A binder for this helix-turn-helix transcriptional regulator from Pseudoalteromonas had to solve a mixed chemical problem. The site offered exposed isoleucines and leucines, which favor nonpolar cover, but set them beside basic and acidic side chains that are costly to bury without a partner. The starting binder was an 89-residue, three-helix miniprotein.

Target sequence: MNINKDLLGIISTSKGAASIVKRKLDKKGINSSIAAHKIGVNPSTLSRFFNGSDLSISLAAKLSHHFGFDVETLFNLEAQKKAHAAKKLNID

Starting binder: QIDLDEALVAAMDEDEDEGGDDEVDQLIERTLRILTDIYQALQEQLNQLQQSGGDQQDQQEIQELIEQAQALIQIFQRLLRRRRRRRRA

Folding the sequences together gives this model.
């Protein structure tokens, strides 16, 4: 088995917490404006998160409270995405 | 074979009405089995490279994949435990 390329494609989760949150909201038919209003943030805050801004503690708590996301999982996904991106940049 | 993003979304979906809870748990368990098999294969490949004095860059790439697989296993294990706690409540 050529593990280098096939496994990188299978287990790479470059999408992070934002992708998973957006996918669940889209599945439920909830646009970002409605979601932002429901959780009590400016729509631009949620839009920037979906476009690559870091997940804040406050936003994670609001997503958990209003939509049932698991806070630890959201941050684990975010950490894995950031660690993967940092390793690709070859930062020493 | 498996779509990790779909499995994550399904595993985190607490707002869905019941209906498919056992099927989601089975999806998580199958995903864990696949990830565990990959983790074991990567460890075996790393052992072979270390024993043969293989290229250090290849060893680092495999070690990074091992760490990514381990992180995903922990995420899915936590989500499965969380889902089982919710059904008991």
């Amino acid at each position: 088995m050529n593990i280098n390329k096939d496994l990188l494609g299978i287990i790479s989760t470059s999408k992070g917490a934002a992708s998973i949150v957006k996918r669940k909201l889209d599945k439920k038919g909830i646009n970002s404006s409605i979601a932002a209003h429901k959780i009590g943030v400016n729509p631009s805050t949620l839009s920037r998160f979906f476009n690559g801004s870091d997940l804040s503690i406050s936003l994670a708590a609001k997503l958990s409270h209003h939509f049932g996301f698991d806070v630890e999982t959201l941050f684990n996904l975010e950490a894995q995405k950031k660690a993967h991106a940092a390793k690709k940049l070859n930062i020493d | 074979q498996i779509d990790l993003d779909e499995a994550l979304v399904a595993a985190m979906d607490e707002d869905e009405d019941e209906g498919g809870d056992d099927e989601v748990d089975q999806l998580i368990e199958r995903t864990l089995r696949i990830l565990t098999d990959i983790y074991q294969a990567l460890q075996e490949q790393l052992n072979q490279l270390q024993q043969s004095g293989g290229d250090q860059q290849d060893q680092q790439e495999i070690q990074e994949l091992i760490e990514q697989a381990q992180a995903l296993i922990q995420i899915f294990q936590r989500l499965l435990r969380r889902r089982r706690r919710r059904r008991r409540a």

All structures and outcomes here came from computational prediction of the interface, and none was measured. Substitutions always refer to the binder, and each candidate was compared with the baseline, the best design up to that point.

## Candidate 1

Consider E6T, E61D and I75R, which together worsened predicted binding. E6 had formed a salt bridge with target R23, I75 had packed against target N76, and E61 had no steady partner. Losing the charge pair may have hurt, but the new complex could not be modelled reliably.

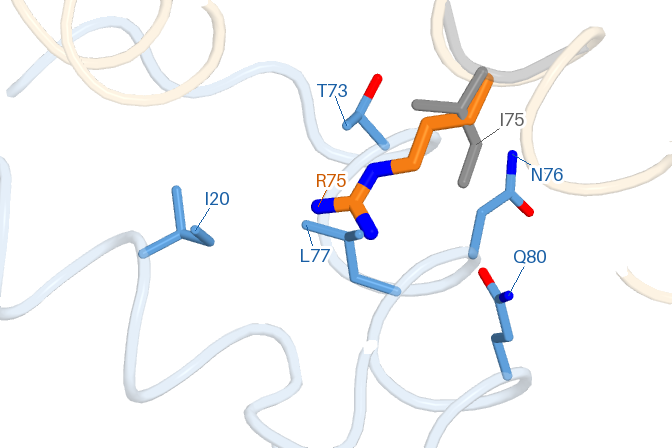
I75R, with the variant laid onto the earlier pose, showing the old side chain in gray, the new in orange, and target T73, N76, L77 and Q80 in blue. Dashes in these pictures mark polar contacts in a single prediction; only those that persist from model to model count as bonds in the text.

## Candidate 2

After E14D, L35A and E64S, predicted affinity was about the same. All three shortened side chains, which had touched target G68, I11 (faintly) and K87, respectively. The candidate's placement was uncertain, so this was weak evidence that those contacts were dispensable.

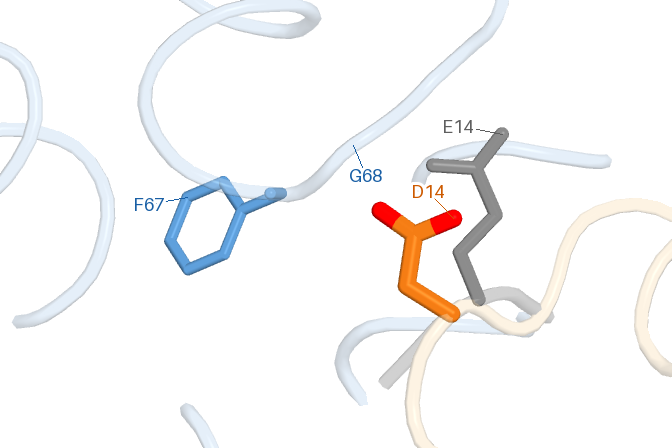
E14D beside target F67 and G68.

## Candidate 3

If Q68H, L79T and R82Y were made, the binder was expected to bind worse. Q68 and L79 had only grazed the target, whereas R82 had paired with target D70 and hydrogen-bonded to the target's G68 backbone. Tyrosine cannot supply that charge, a plausible cost, though no dependable pose emerged to check it.

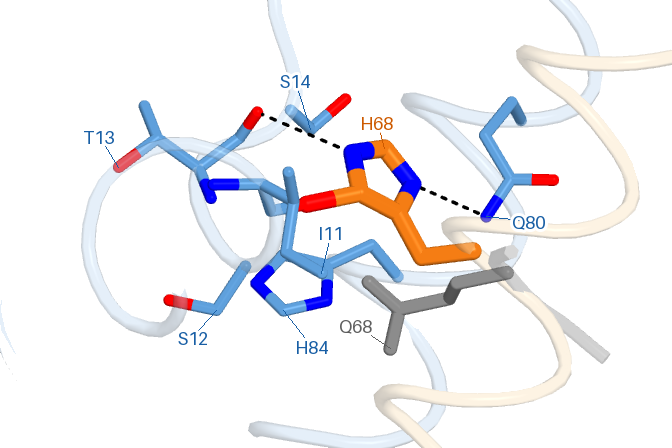
Q68H near target I11, S12, Q80 and H84.

## Candidate 4

The A41Q variant was predicted to engage the target more strongly, and it became the baseline. Neither residue made steady contact. Elsewhere, binder M12 and I62 gained packing on target D70 and I3, while binder D5 and E14 lost theirs on target K15 and G68. The benefit seemed indirect, and the contacts did not reveal its cause.

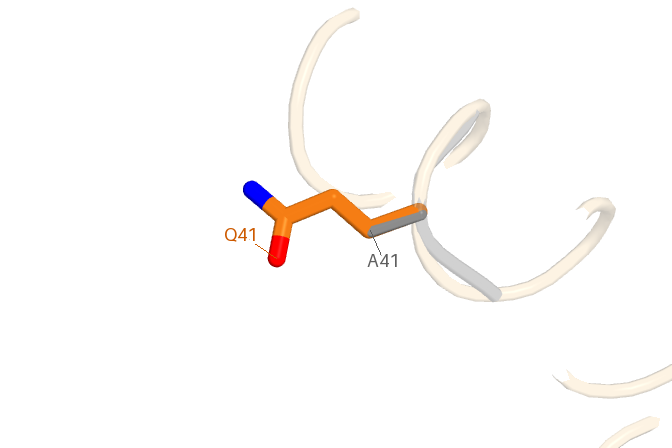
A41Q, with the old binder laid onto the new pose and no target residue close enough to draw.

## Candidate 5

With L4I, D25E and L65Y, predicted binding was essentially unaffected, and the baseline stood. Binder I4 covered target I10 as leucine had, and position 25 stayed out of contact. Y65 kept target L8 but traded target I3 for I11, apparently an even exchange of nonpolar surface.

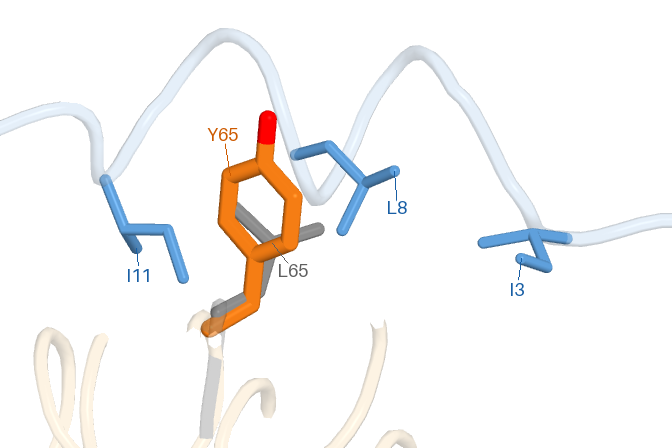
L65Y among target I3, L8 and I11.

## Candidate 6

Consider D5I, M12Q and L65W, which improved predicted binding and were all carried forward. I5 gave up a salt bridge to target R23 but packed against target S19, I20 and R23. Q12 kept methionine's contacts with target D70 and T73, added F69, and formed backbone-involving hydrogen bonds with target K24 and D70. W65 spread over target L8, I11 and S12. Broader packing and a satisfied amide could each have helped, but their shares were not separated.

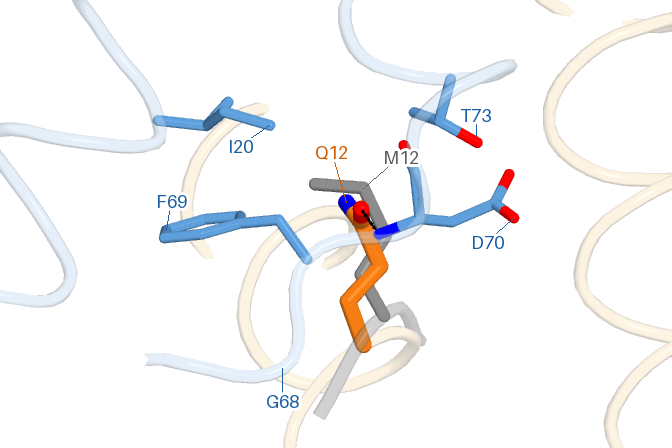
M12Q beside target F69, D70 and T73.

## Candidate 7

After L4F, I38T and Q45L, computed affinity was lower. F4 still lay against target I10, and L45 added target M1 to its contact with target I3. However, T38 retained only target L7, where isoleucine had also covered I11. A smaller, polar side chain probably suited this greasy patch poorly.

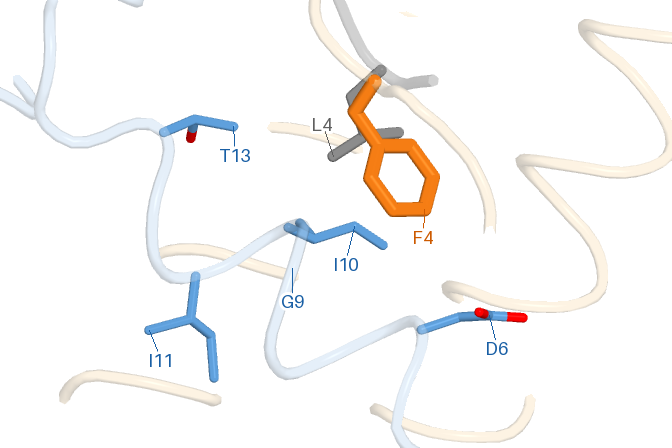
L4F near target G9, I10 and I11.

## Candidate 8

If L42S, A69E and A71K were made, far worse binding was expected. L42 had rested on target I3, A69 had brushed target I11, and A71 had met target Q80. No trustworthy pose resulted, but placing a hydroxyl and a charge beside isoleucines was a likely liability.

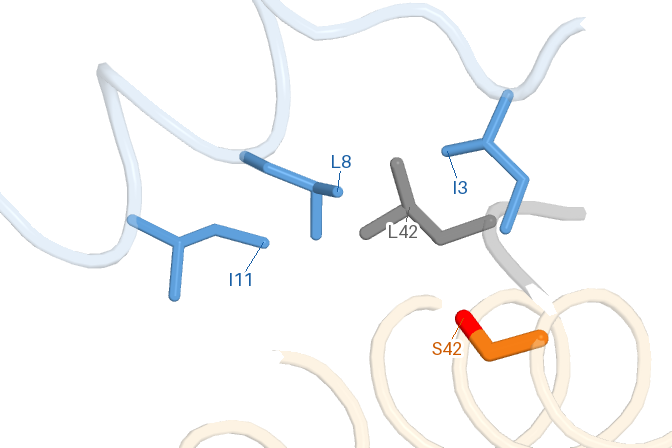
L42S near target I3, L8 and I11.

## Candidate 9

The I5Y variant was predicted to engage the target less strongly than the baseline. Tyrosine kept target I20 and R23 but reached K15 instead of S19. Binder E6 lost its salt bridge to target R23, and binder V9 its packing on target I20, suggesting that the ring disturbed neighbors that isoleucine accommodated.

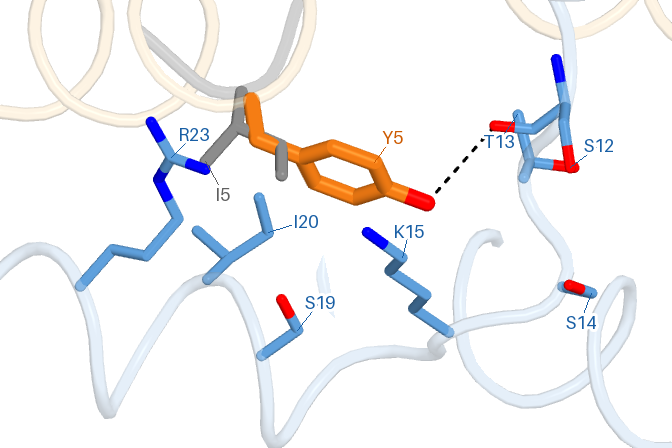
I5Y among target K15, S19, I20 and R23.

## Candidate 10

As for D13E, predicted binding hardly changed, and it was not kept. Aspartate had scarcely reached target K24, while the longer glutamate formed a salt bridge with it. An ion pair on an exposed loop may barely repay the water and flexibility it costs.

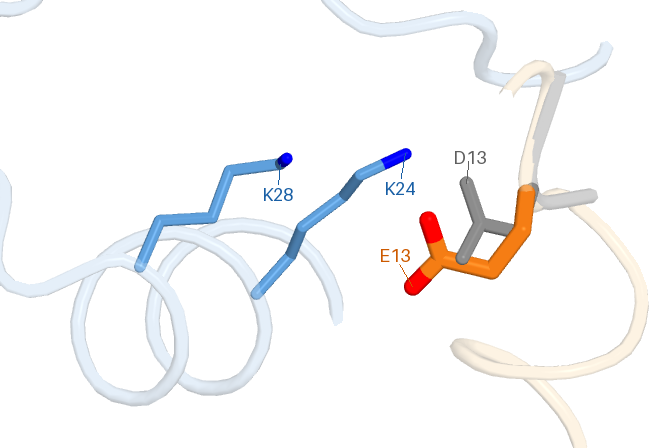
D13E near target K24 and K28.

## Candidate 11

Consider Q12W, which greatly worsened predicted binding. Glutamine had fitted against target F69, D70 and T73, hydrogen-bonding to the D70 backbone. The rigid indole was probably too bulky for a spot that had accepted methionine and glutamine, although the model could not place this candidate with confidence.

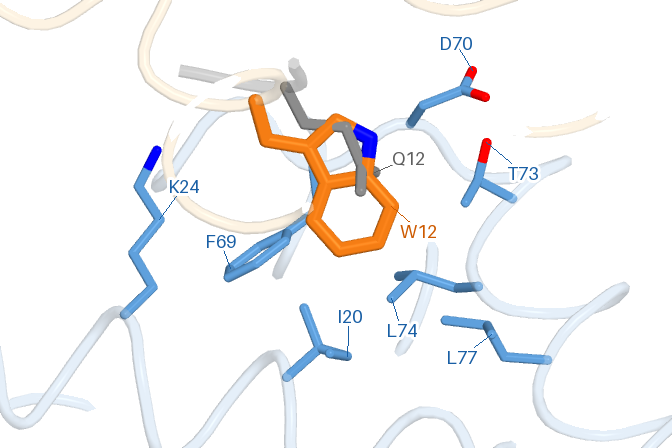
Q12W amid target K24, F69, D70 and T73.

## Candidate 12

After A7V, Q57K and E64F, predicted affinity was much higher, and all three entered the baseline. V7 made no steady contact, and K57 only skimmed target D92. F64 packed against target A83, H84 and K87, where glutamate had barely met the lysine, and binder E61 gained a salt bridge to that K87. An aromatic face against histidine and the lysine's carbon chain was the likeliest explanation, though F64 was never tested alone.

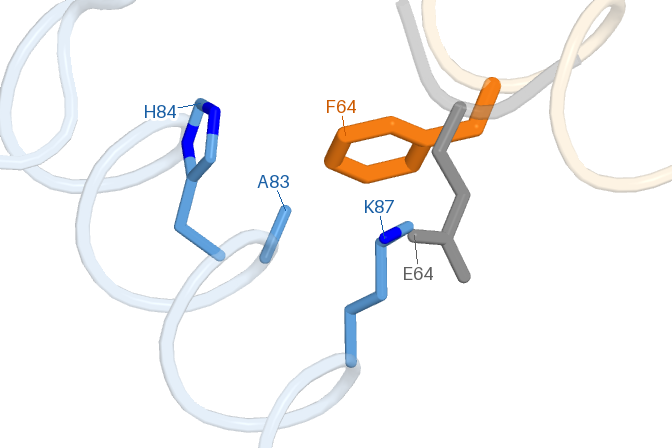
E64F against target A83, H84 and K87.

## Candidate 13

If E6D, L8N and E61L were made, the binder was expected to bind far worse. D6 touched target S19 and R23 but lacked glutamate's salt bridges to target R23 and K27. N8 abandoned leucine's packing on target I20 and L77, and L61 exchanged the target K87 salt bridge for contact with target M1. The pose shifted, perhaps because nonpolar and charged anchors vanished together.

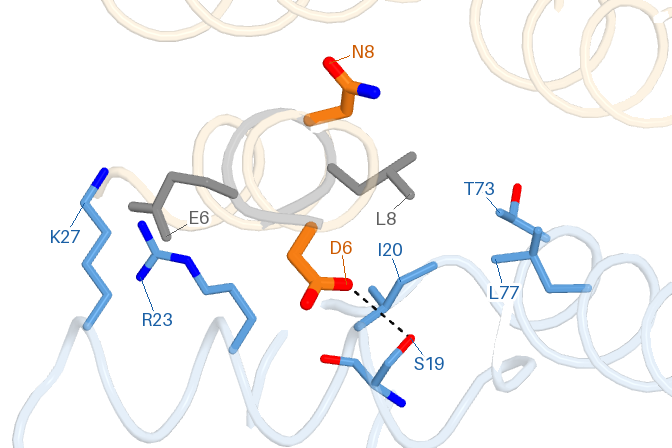
E6D and L8N near target I20, R23, K27 and L77.

## Candidate 14

The Q12R variant was predicted to engage the target far less strongly. Glutamine had packed on target F69 and bonded to the target's D70 backbone. With arginine, no reliable pose was found. A nearby aspartate was evidently no guarantee of a useful charge pair, and arginine, like tryptophan, may have been too large.

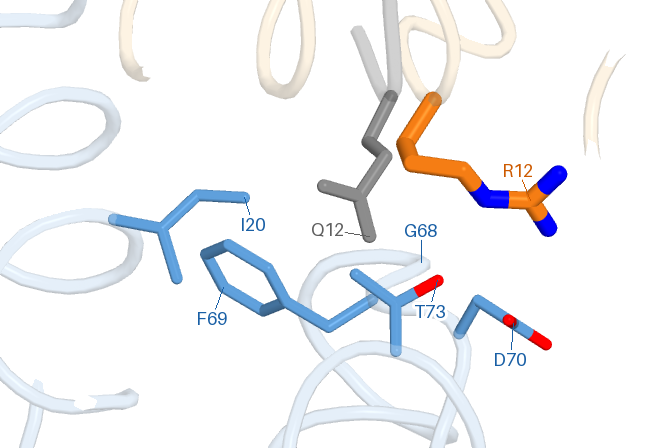
Q12R beside target F69, D70 and T73.

## Candidate 15

With A69Y, I75V and R78I, predicted binding suffered badly. Y69 gained packing on target L8 and I11 and a hydrogen bond to the L8 backbone, while V75 retained target T73 and N76. I78, however, lost arginine's salt bridges to target D70 and E72. That loss probably mattered, even though binder R82 picked up target E72.

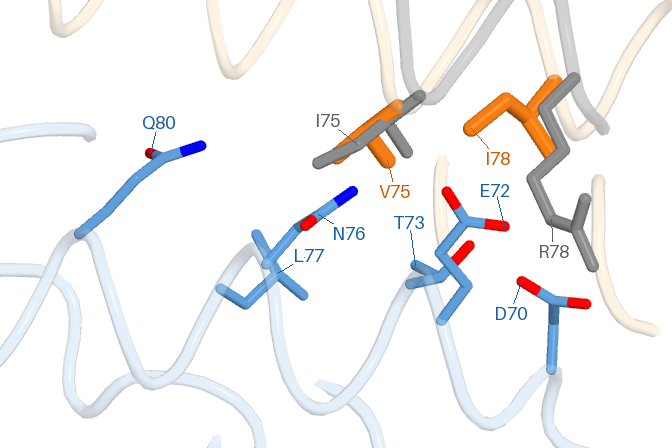
I75V and R78I near target D70, E72, T73 and N76.

## Candidate 16

Consider E6A, I34P and L35R, which sharply worsened predicted binding. A6 could not bridge to target R23 and K27, and P34, now out of contact, put a helix breaker into the binder's second helix. R35 hydrogen-bonded to the target's I10 backbone but brought charge against target I10 and I11. Any of these could have contributed.

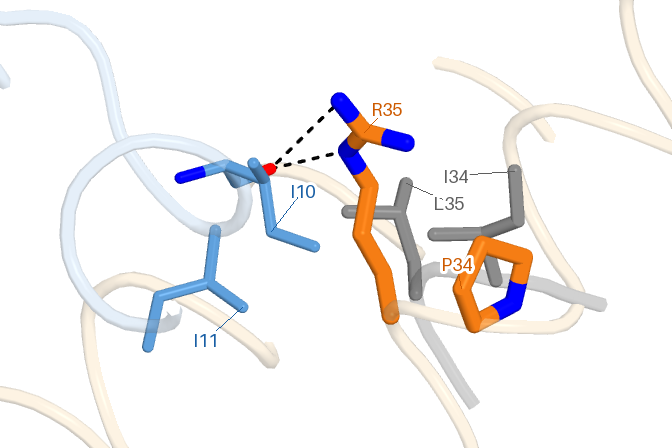
L35R and I34P near target I10 and I11.

## Candidate 17

After L4V, E67N and I75M, predicted affinity was higher, and this became the baseline. V4 settled onto target I10, which leucine had by then only grazed, and position 67 remained out of contact. M75 left target T73, kept N76, and reached L77 and Q80. Binder Q68 also gained a hydrogen bond to target H84. Methionine's flexible, nonpolar reach plausibly helped, but the credit belonged to the set.

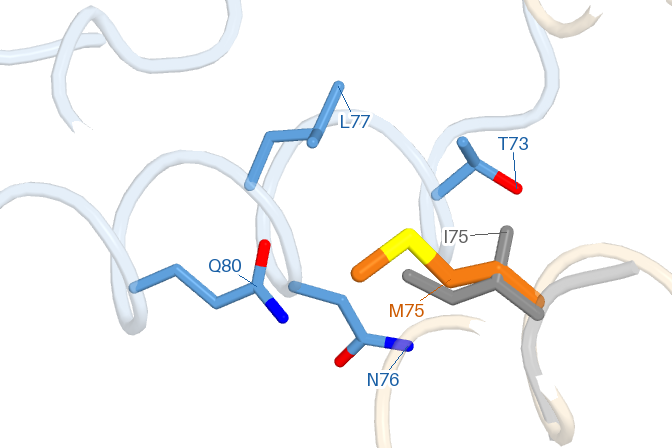
I75M among target T73, N76, L77 and Q80.

## Candidate 18

If D25V, A71S and L72N were made, weaker binding was expected. Position 25 stayed clear of the target, and position 71 remained marginal. N72 replaced leucine's packing on target I11 and T13 with hydrogen bonds to the I11 backbone and target Q80. These apparently failed to make up for the lost nonpolar cover.

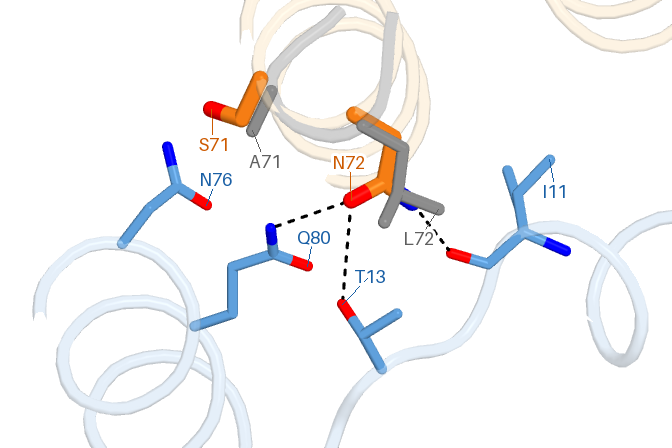
L72N and A71S near target I11, T13, N76 and Q80.

## Candidate 19

The K57Q, E61P and M75E variant was predicted to engage the target less strongly than the baseline. Q57 lost a faint contact with target N90. P61 removed the salt bridge to target K87 and may have strained the binder's third helix. E75 hydrogen-bonded to target T73 and N76, but gave up L77 and Q80 and sat near the like charge of target D70.

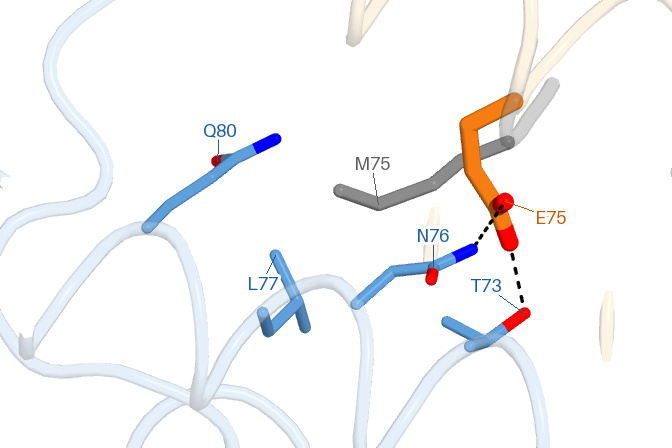
M75E among target T73, N76, L77 and Q80.

## What the target favored

Candidate 17 was the best design overall, with a confidently modelled interface and far better predicted binding than the start. It carried L4V, D5I, A7V, M12Q, A41Q, Q57K, E64F, L65W, E67N and I75M.

Final binder: QIDVIEVLVAAQDEDEDEGGDDEVDQLIERTLRILTDIYQQLQEQLNQLQQSGGDQKDQQEIQFWINQAQALIQMFQRLLRRRRRRRRA

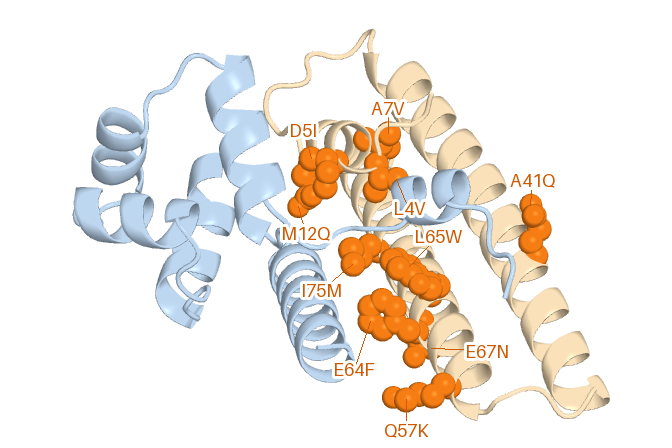
The final complex, with the target pale blue, the binder pale orange, and side chains that differ from the start as orange spheres.

The predictions favored nonpolar cover for the target's exposed hydrophobic residues. Binder V4, I38, W65 and L72 shared the patch spanning target L7, L8, I10 and I11, while binder I5, L8 and V9 covered target I20. Flexible M75 reached target L77, and aromatic F64 lay against target A83, H84 and K87.

Around that packing, they favored a slender, neutral hydrogen-bonding residue at position 12, glutamates at 6 and 61 facing target R23, K27 and K87, and arginines at 78 and 82 facing the target's acidic patch at D70 and E72. Many of these preferences were inferred from grouped substitutions.

The clearest things to avoid, each tested alone, were tryptophan or arginine at 12 and tyrosine at 5. More tentatively, the predictions disfavored polar replacements at 8, 38, 42 and 72, charge at 75, prolines within helices, and removal of established salt bridges.